User: The target is a WYL domain-containing protein from Bacillaceae.

Target sequence: MLGLFKNSLDNKQKLIIFYIDSDNKVTERYIRVIEIKENSILAYCFYRKQVRTFNMENILSAGKVRKKVGA

Starting nanobody, numbered sequentially: DVQLVESGGGLVQPGGSLRLSCAASGFTSSINAMGWFRQAPGKEREFIGAIKISNGQKFYAVSVKGRFTISRDNSKNTLYLQMNSLRPEDTAVYYCAAFDRDYYNYYIDIYWGQGTLVTVSS

Modelled complex:
């Protein structure tokens, strides 16, 4: 998982994460990593259009965003 | 590919209990979380709870916390949902989900079971 976040940081790659929020709801978040910390990441959240901190323990899964078009 | 088969749904009276099972088969080595969701007619699919495979950490939706318990049998790749103190608003189709991350492309795939109907009615 850290390698994926590092690639996002280094190459501005958009990621999708499934994240457990403070209300204990799973949410789908599209992000770009800005900083990797010991137990969290600082990332731009595309839906909220703002920078947010995501606790790594609350990330159920993370991956690349699938390309929607072949271009 | 991962296949998920739910079982254990049925009709139960308010205050009753029911245990759901979800058997995972196929290529399961890249699954990093499993969980339960439910969908009542006309509503969006609602998260119920999940377990992280790497460390066994469990998460529960507020609406079911204290009443529902997730557990997993690693030897059989089976996820369970124990439902206690059931209420009519728990009536829904319950789905098992597996969060699988492709090793080579790092895409997330979510695999869903067919669902099992739980009806809570007197």
């Amino acid at each position: 998982m850290l390698g994926l976040f590092k690639n996002s940081l280094d190459n501005k790659q958009k990621l999708i994460i499934f994240y457990i929020d403070s209300d204990n709801k799973v949410t789908e978040r599209y992000i770009r990593v800005i900083e990797i910390k010991e137990n969290s990441i600082l990332a731009y959240c595309f839906y909220r259009k703002q920078v947010r901190t995501f606790n790594m323990e609350n990330i159920l899964s993370a991956g690349k965003v699938r390309k929607k078009v072949g271009a | 590919d991962v296949q998920l088969v739910e079982s254990g749904g049925g009709l139960v009276q308010p205050g009753g209990s029911l245990r759901l099972s979800c058997a995972a088969s196929g290529f399961t080595s890249s699954i990093n979380a499993m969980g339960w969701f439910r969908q009542a007619p006309g509503k969006e699919r609602e998260f119920i709870g999940a377990i992280k495979i790497s460390n066994g950490q469990k998460f529960y939706a507020v609406s079911v916390k204290g009443r529902f318990t997730i557990s997993r049998d690693n030897s059989k790749n089976t996820l369970y949902l124990q439902m206690n103190s059931l209420r009519p608003e728990d009536t829904a189709v319950y789905y098992c989900a597996a969060f699988d991350r492709d090793y080579y492309n790092y895409y997330i795939d979510i695999y869903w079971g067919q669902g099992t109907l739980v009806t809570v009615s007197s």

Model: All structures and binding outcomes here are computational estimates, and none has been measured.

User: What does Y107K/I108S/D109N do in the first round?

Model: It is expected to reduce affinity. In the starting binder's CDR3, Y107 lies along target K64 to R66, I108 sits against a patch including target I16 and F18, and D109 forms a salt bridge with target R66. The variant has no reliable pose, but losing hydrophobic bulk and adding positive charge near basic residues could both hurt.

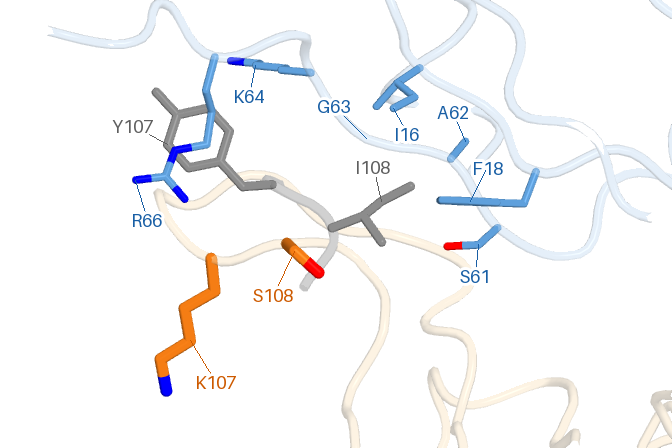
Binder edits I108S/Y107K near target I16, F18, K64 and R66, with old side chains gray, new ones orange and target residues blue. Each close-up shows one of several predicted models, with close polar atoms joined by dashes; the text follows the consensus of the predictions, so the two can differ.

User: How about K52L/F59V/R101I?

Model: A large reduction in affinity is expected. Binder K52 hydrogen-bonds to the backbone of target E57 and I59, which a leucine side chain cannot do. Binder F59 covers target I20, N58 and L60, while binder R101 makes little contact. The variant cannot be placed confidently, so blaming the CDR2 edits is an inference.

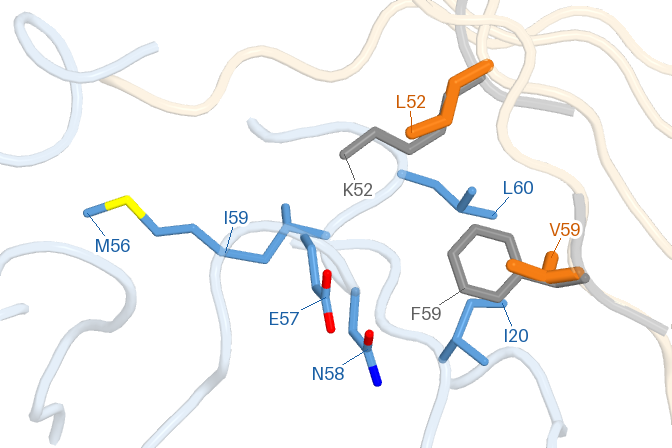
F59V/K52L laid onto the parent's pose, near target I20, E57 and L60.

User: And F59V/Y106L?

Model: This pair is expected to reduce affinity sharply. Binder Y106 rests on target L4 and K64, pairing backbones with the latter. No dependable pose emerges, and removing either aromatic ring could be responsible.

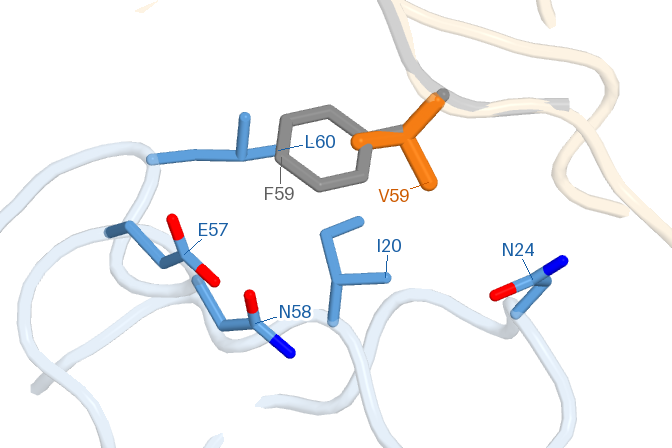
F59V laid onto the parent's pose, near target I20, N58 and L60.

User: What happens with R101Q/I110L?

Model: It is expected to enhance affinity and becomes the parent. Binder R101 only grazes target M1 and A62, whereas the shorter, neutral glutamine hydrogen-bonds to the A62 backbone. Binder I108 also gains a backbone hydrogen bond to target R66. These gains plausibly outweigh position 110 losing its contact with target F18.

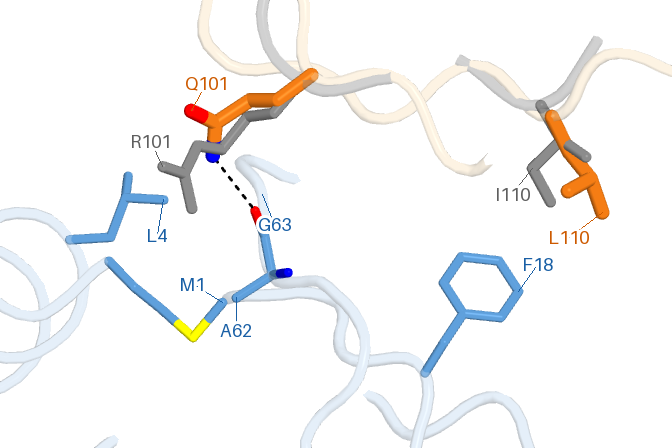
R101Q/I110L beside target M1, F18 and A62.

User: What about D100Y/D109Y/L110I?

Model: Enhanced affinity is expected, so this is the new parent. Restored binder I110 meets target F18 again, binder Y109 leans on target R66 in place of the salt bridge, and binder Y100 just brushes target S61. Added nonpolar contact may explain the gain, despite lost contacts with target N24, V26 and V65, but no edit is isolated.

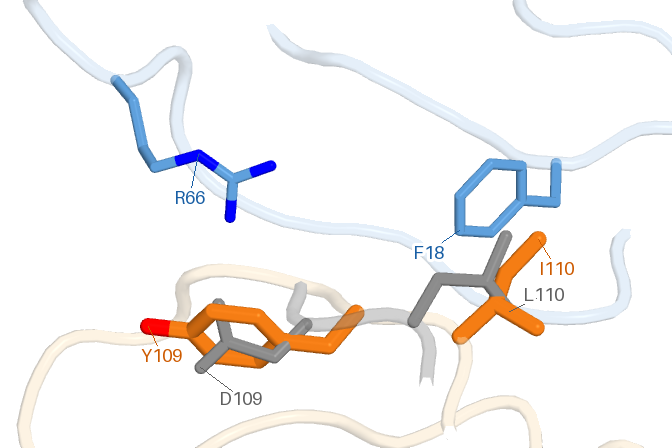
D109Y/L110I beside target F18 and R66.

User: How does N32F/A50W fare?

Model: It is expected to reduce affinity greatly. Binder N32 hydrogen-bonds to target S61, and the binder's small A50 fits against target L60. Phenylalanine cannot make that bond and tryptophan may crowd the leucine, though there is no trustworthy pose to confirm this.

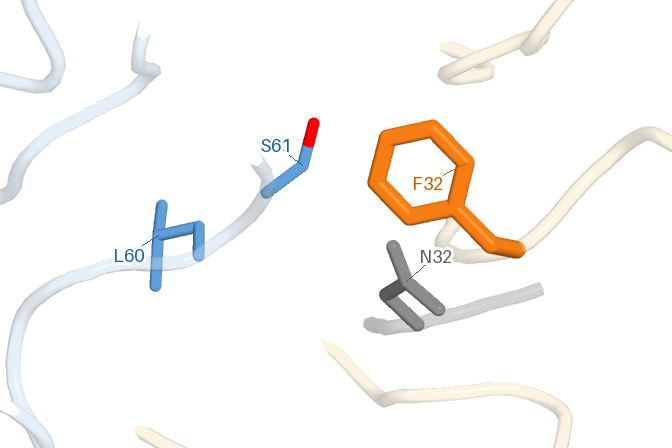
N32F near target L60 and S61.

User: And Y107A/Y109H?

Model: These edits are expected to reduce affinity. The parent's tyrosines lie against target R66, with binder Y107 also covering target K64. The alanine hardly reaches K64, and the histidine merely skims target F18. New contacts with target V26 and E57 apparently do not compensate for uncovering those long basic side chains.

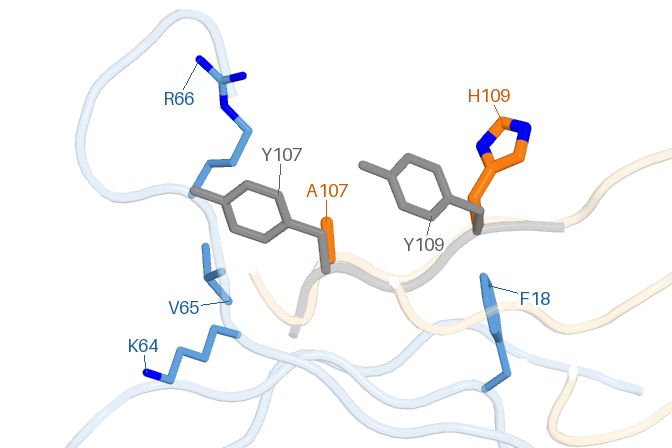
Y107A/Y109H near target F18, K64 and R66.

User: What does A33W/Y107D/I108Y do?

Model: Expect much lower affinity. Binder A33 sits against target L60, and binder I108 against target I16, F18, S61 and A62. Large rings may not fit either site, and the ring of binder Y107 is lost too. The pose is too uncertain to separate these causes.

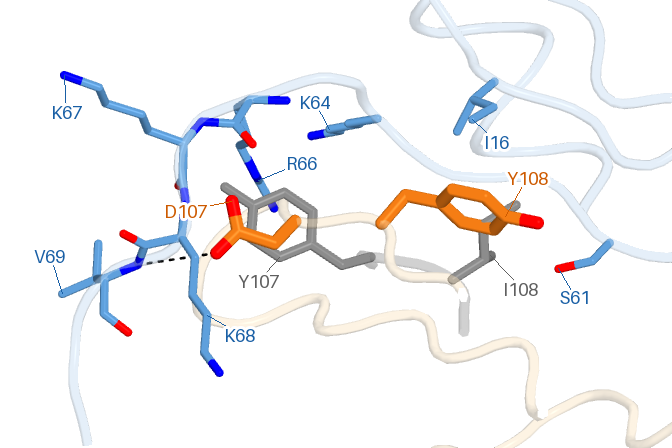
I108Y/Y107D near target I16, S61, K64 and R66.

User: How about Q57L/F59W/Q101D?

Model: The combination is expected to reduce affinity. Binder L57 and W59 both settle against target E57, and the tryptophan keeps the phenylalanine's partners. However, binder position 101 switches its hydrogen bond from the target's A62 backbone to S61, which binder N32 releases. That polar rearrangement may cost more than the extra packing provides.

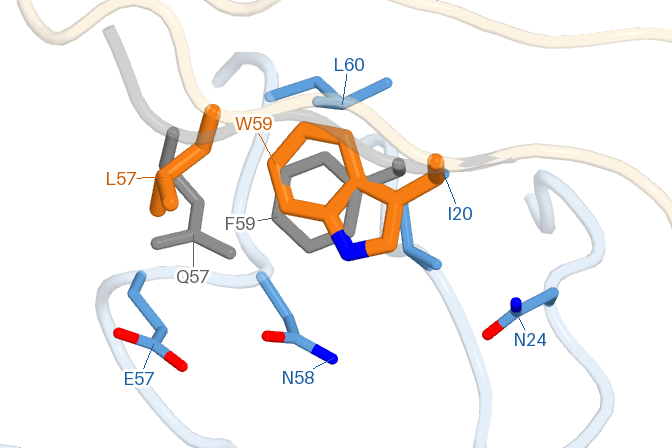
F59W/Q57L beside target I20, E57, N58 and L60.

User: What comes of Y106T/I108W?

Model: A steep reduction in affinity is expected. Binder T106 keeps the backbone pairing with target K64 but loses target L4. Binder W108 still reaches target I16 and F18, yet gives up target S61 and the bond to R66. Binder N32 also leaves target S61, suggesting that the bulky ring disturbs the surrounding fit.

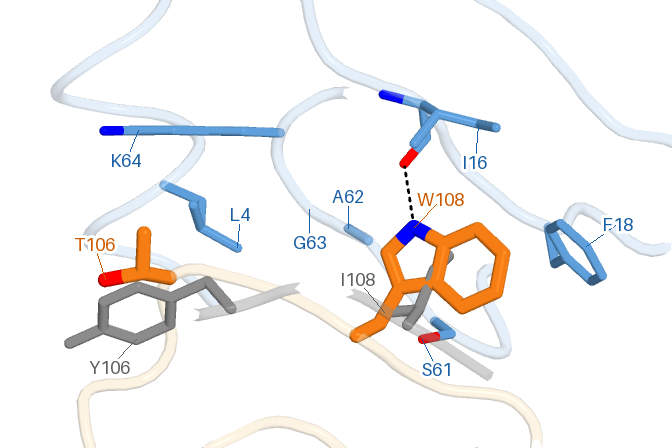
I108W/Y106T beside target L4, I16, F18 and K64.

User: And N105T/Y107N/I108A?

Model: This round is expected to reduce affinity. Binder A108 retains target F18 and A62 but loses I16 and S61. Binder N107 pairs backbones with target K64 without replacing the tyrosine's packing, and position 105 contributes little contact either way. The smaller side chains probably leave this surface underfilled.

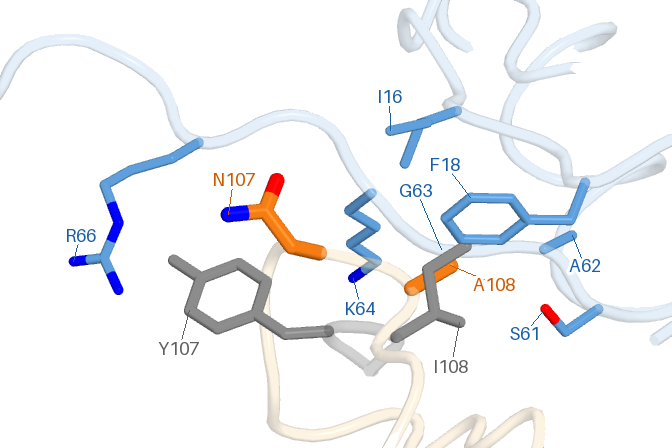
I108A/Y107N near target I16, F18, A62 and K64.

User: What about F59P/Y107V/I108S?

Model: Affinity is expected to fall substantially. Binder P59 keeps only target I20, binder S108 has no stable contact, and binder V107 moves onto target I16. The valine also takes over the backbone pairing with target K64 from binder Y106, suggesting that CDR3 slips out of register.

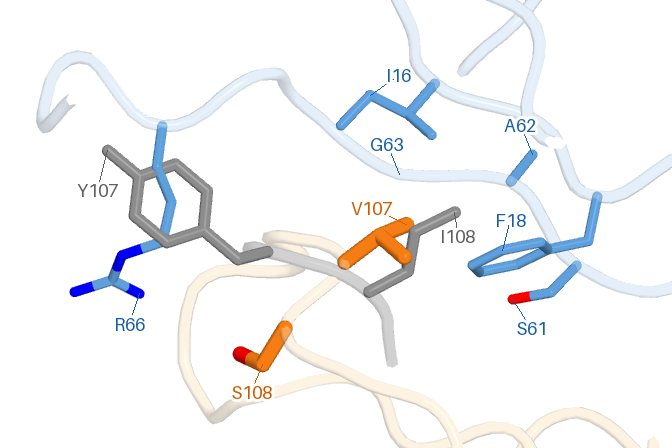
I108S/Y107V near target I16, F18 and R66, with the old binder laid onto the new pose.

User: How does K52R/Q57R/N105T compare?

Model: It is expected to leave affinity about unchanged, and the parent stays. Binder R52 rests on target E57 but loses the lysine's hydrogen bonds to the target backbone, while binder R57 gains a salt bridge to that glutamate. These effects may cancel. Binder position 105 still only grazes target K64.

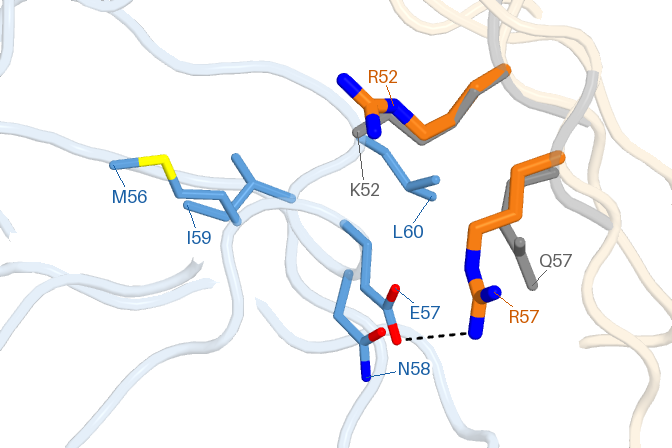
K52R/Q57R beside target M56, E57 and I59.

User: And K52R/I108A?

Model: Together they are expected to reduce affinity greatly. Binder R52 here keeps bonds to the backbone of target E57 and I59, while binder A108 loses the isoleucine's contacts with target I16, S61 and R66. Since K52R is tolerated in the previous combination, I108A is the likelier cause, though neither is tested alone.

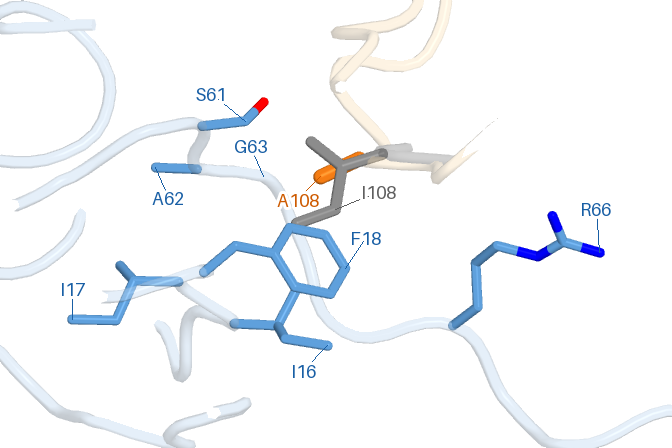
I108A near target I16, F18, S61 and A62.

User: What does Q57R/Y106Q/Y109R do?

Model: It is expected to enhance affinity and is carried forward as the parent. Binder Q106 preserves the contacts with target L4 and K64, including the backbone pairing, so a ring seems unnecessary there. Binder R57 only brushes target E57, and binder R109 leaves target R66 to skim F18. Binder F37 regains target V26, but the contacts do not clearly explain the gain.

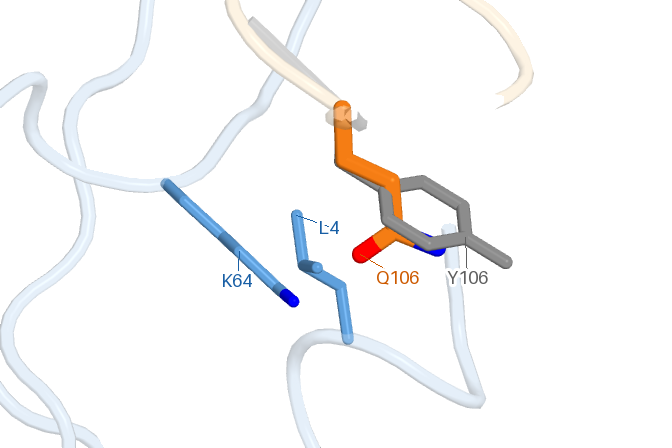
Y106Q beside target L4 and K64.

User: How about Q106Y/Y107D/R109Y?

Model: A large reduction in affinity is expected. Binder D107 forms a salt bridge with target R66 but no longer covers K64. Binder Y106 misses target L4, binder Y109 barely meets target F18, and binder I108 loses target S61. Charge pairing seems a poor substitute for the ring at 107, although the reversions may share responsibility.

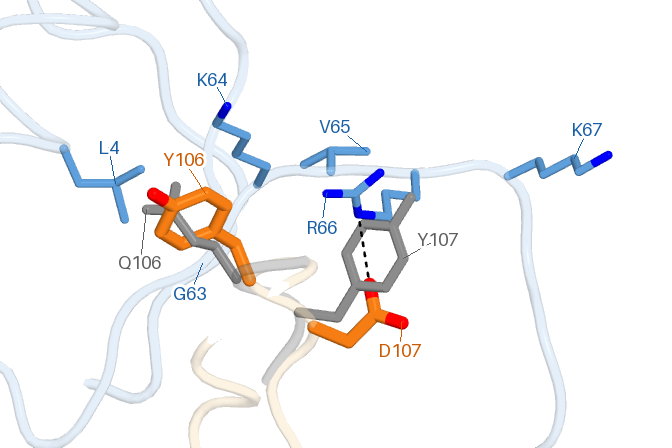
Q106Y/Y107D near target L4, K64 and R66.

User: And Y107D/I108P/I110L?

Model: These edits are expected to reduce affinity strongly. Binder D107 shifts from target K64 and R66 to I16. Binder P108 and L110 still touch target F18, but the hydrogen bonds from binder Q106 to target K64 and from binder N32 to target S61 disappear. Proline's constrained backbone may distort the loop.

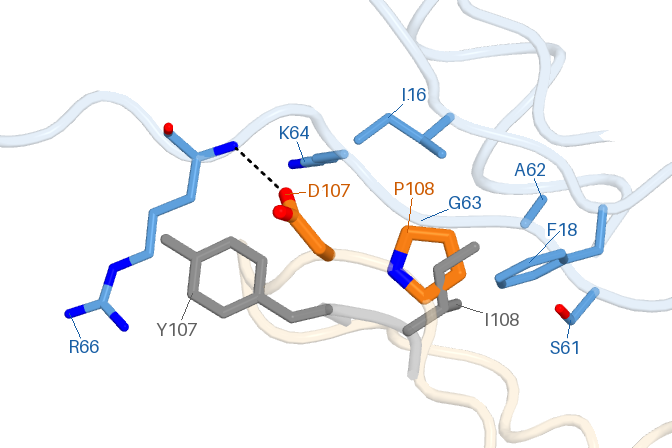
I108P/Y107D near target I16, F18, K64 and R66.

User: Which design ranks best, and what does this target want?

Model: The best carries Q57R/D100Y/R101Q/Y106Q/D109R relative to the start. Together these are expected to enhance affinity greatly, and the interface is predicted with confidence.

Its sequence: DVQLVESGGGLVQPGGSLRLSCAASGFTSSINAMGWFRQAPGKEREFIGAIKISNGRKFYAVSVKGRFTISRDNSKNTLYLQMNSLRPEDTAVYYCAAFYQDYYNQYIRIYWGQGTLVTVSS

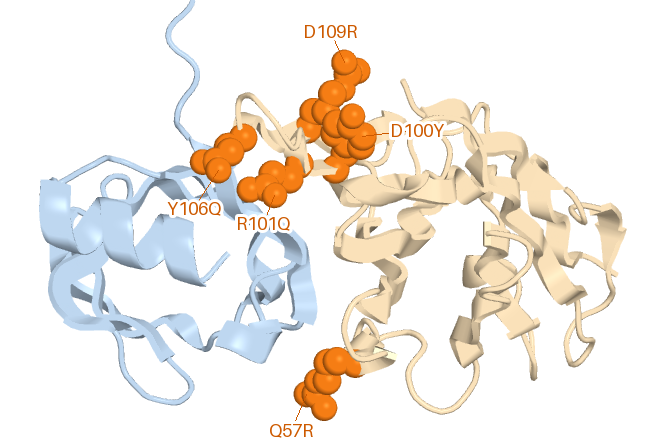
The whole final complex, with the target pale blue, the binder pale orange and side chains that differ from the start as orange spheres.

The predictions favor hydrophobic coverage of the target's strands. In the binder, that means a branched isoleucine at 108 against target I16 and F18, supported by binder I110 and F99. It also means phenylalanine at 59 over target I20 and L60, framework F37 and F47 against target V26, and small alanines at 33 and 50 beside target L60.

Around that core, they favor binder Y107 across target K64 and R66, and a residue at 106, such as glutamine, that reaches target L4 while pairing backbones with K64. Polar side chains complete the fit: binder N32 bonds to target S61, binder Q101 to the target's A62 backbone, and binder K52 to the backbone of target M56 and I59.

They disfavor combinations that shrink, enlarge or rigidify binder I108, replace binder Y107 or F59, or put tryptophan at 33 or 50. Because every round combines edits, these preferences at individual positions remain inferences.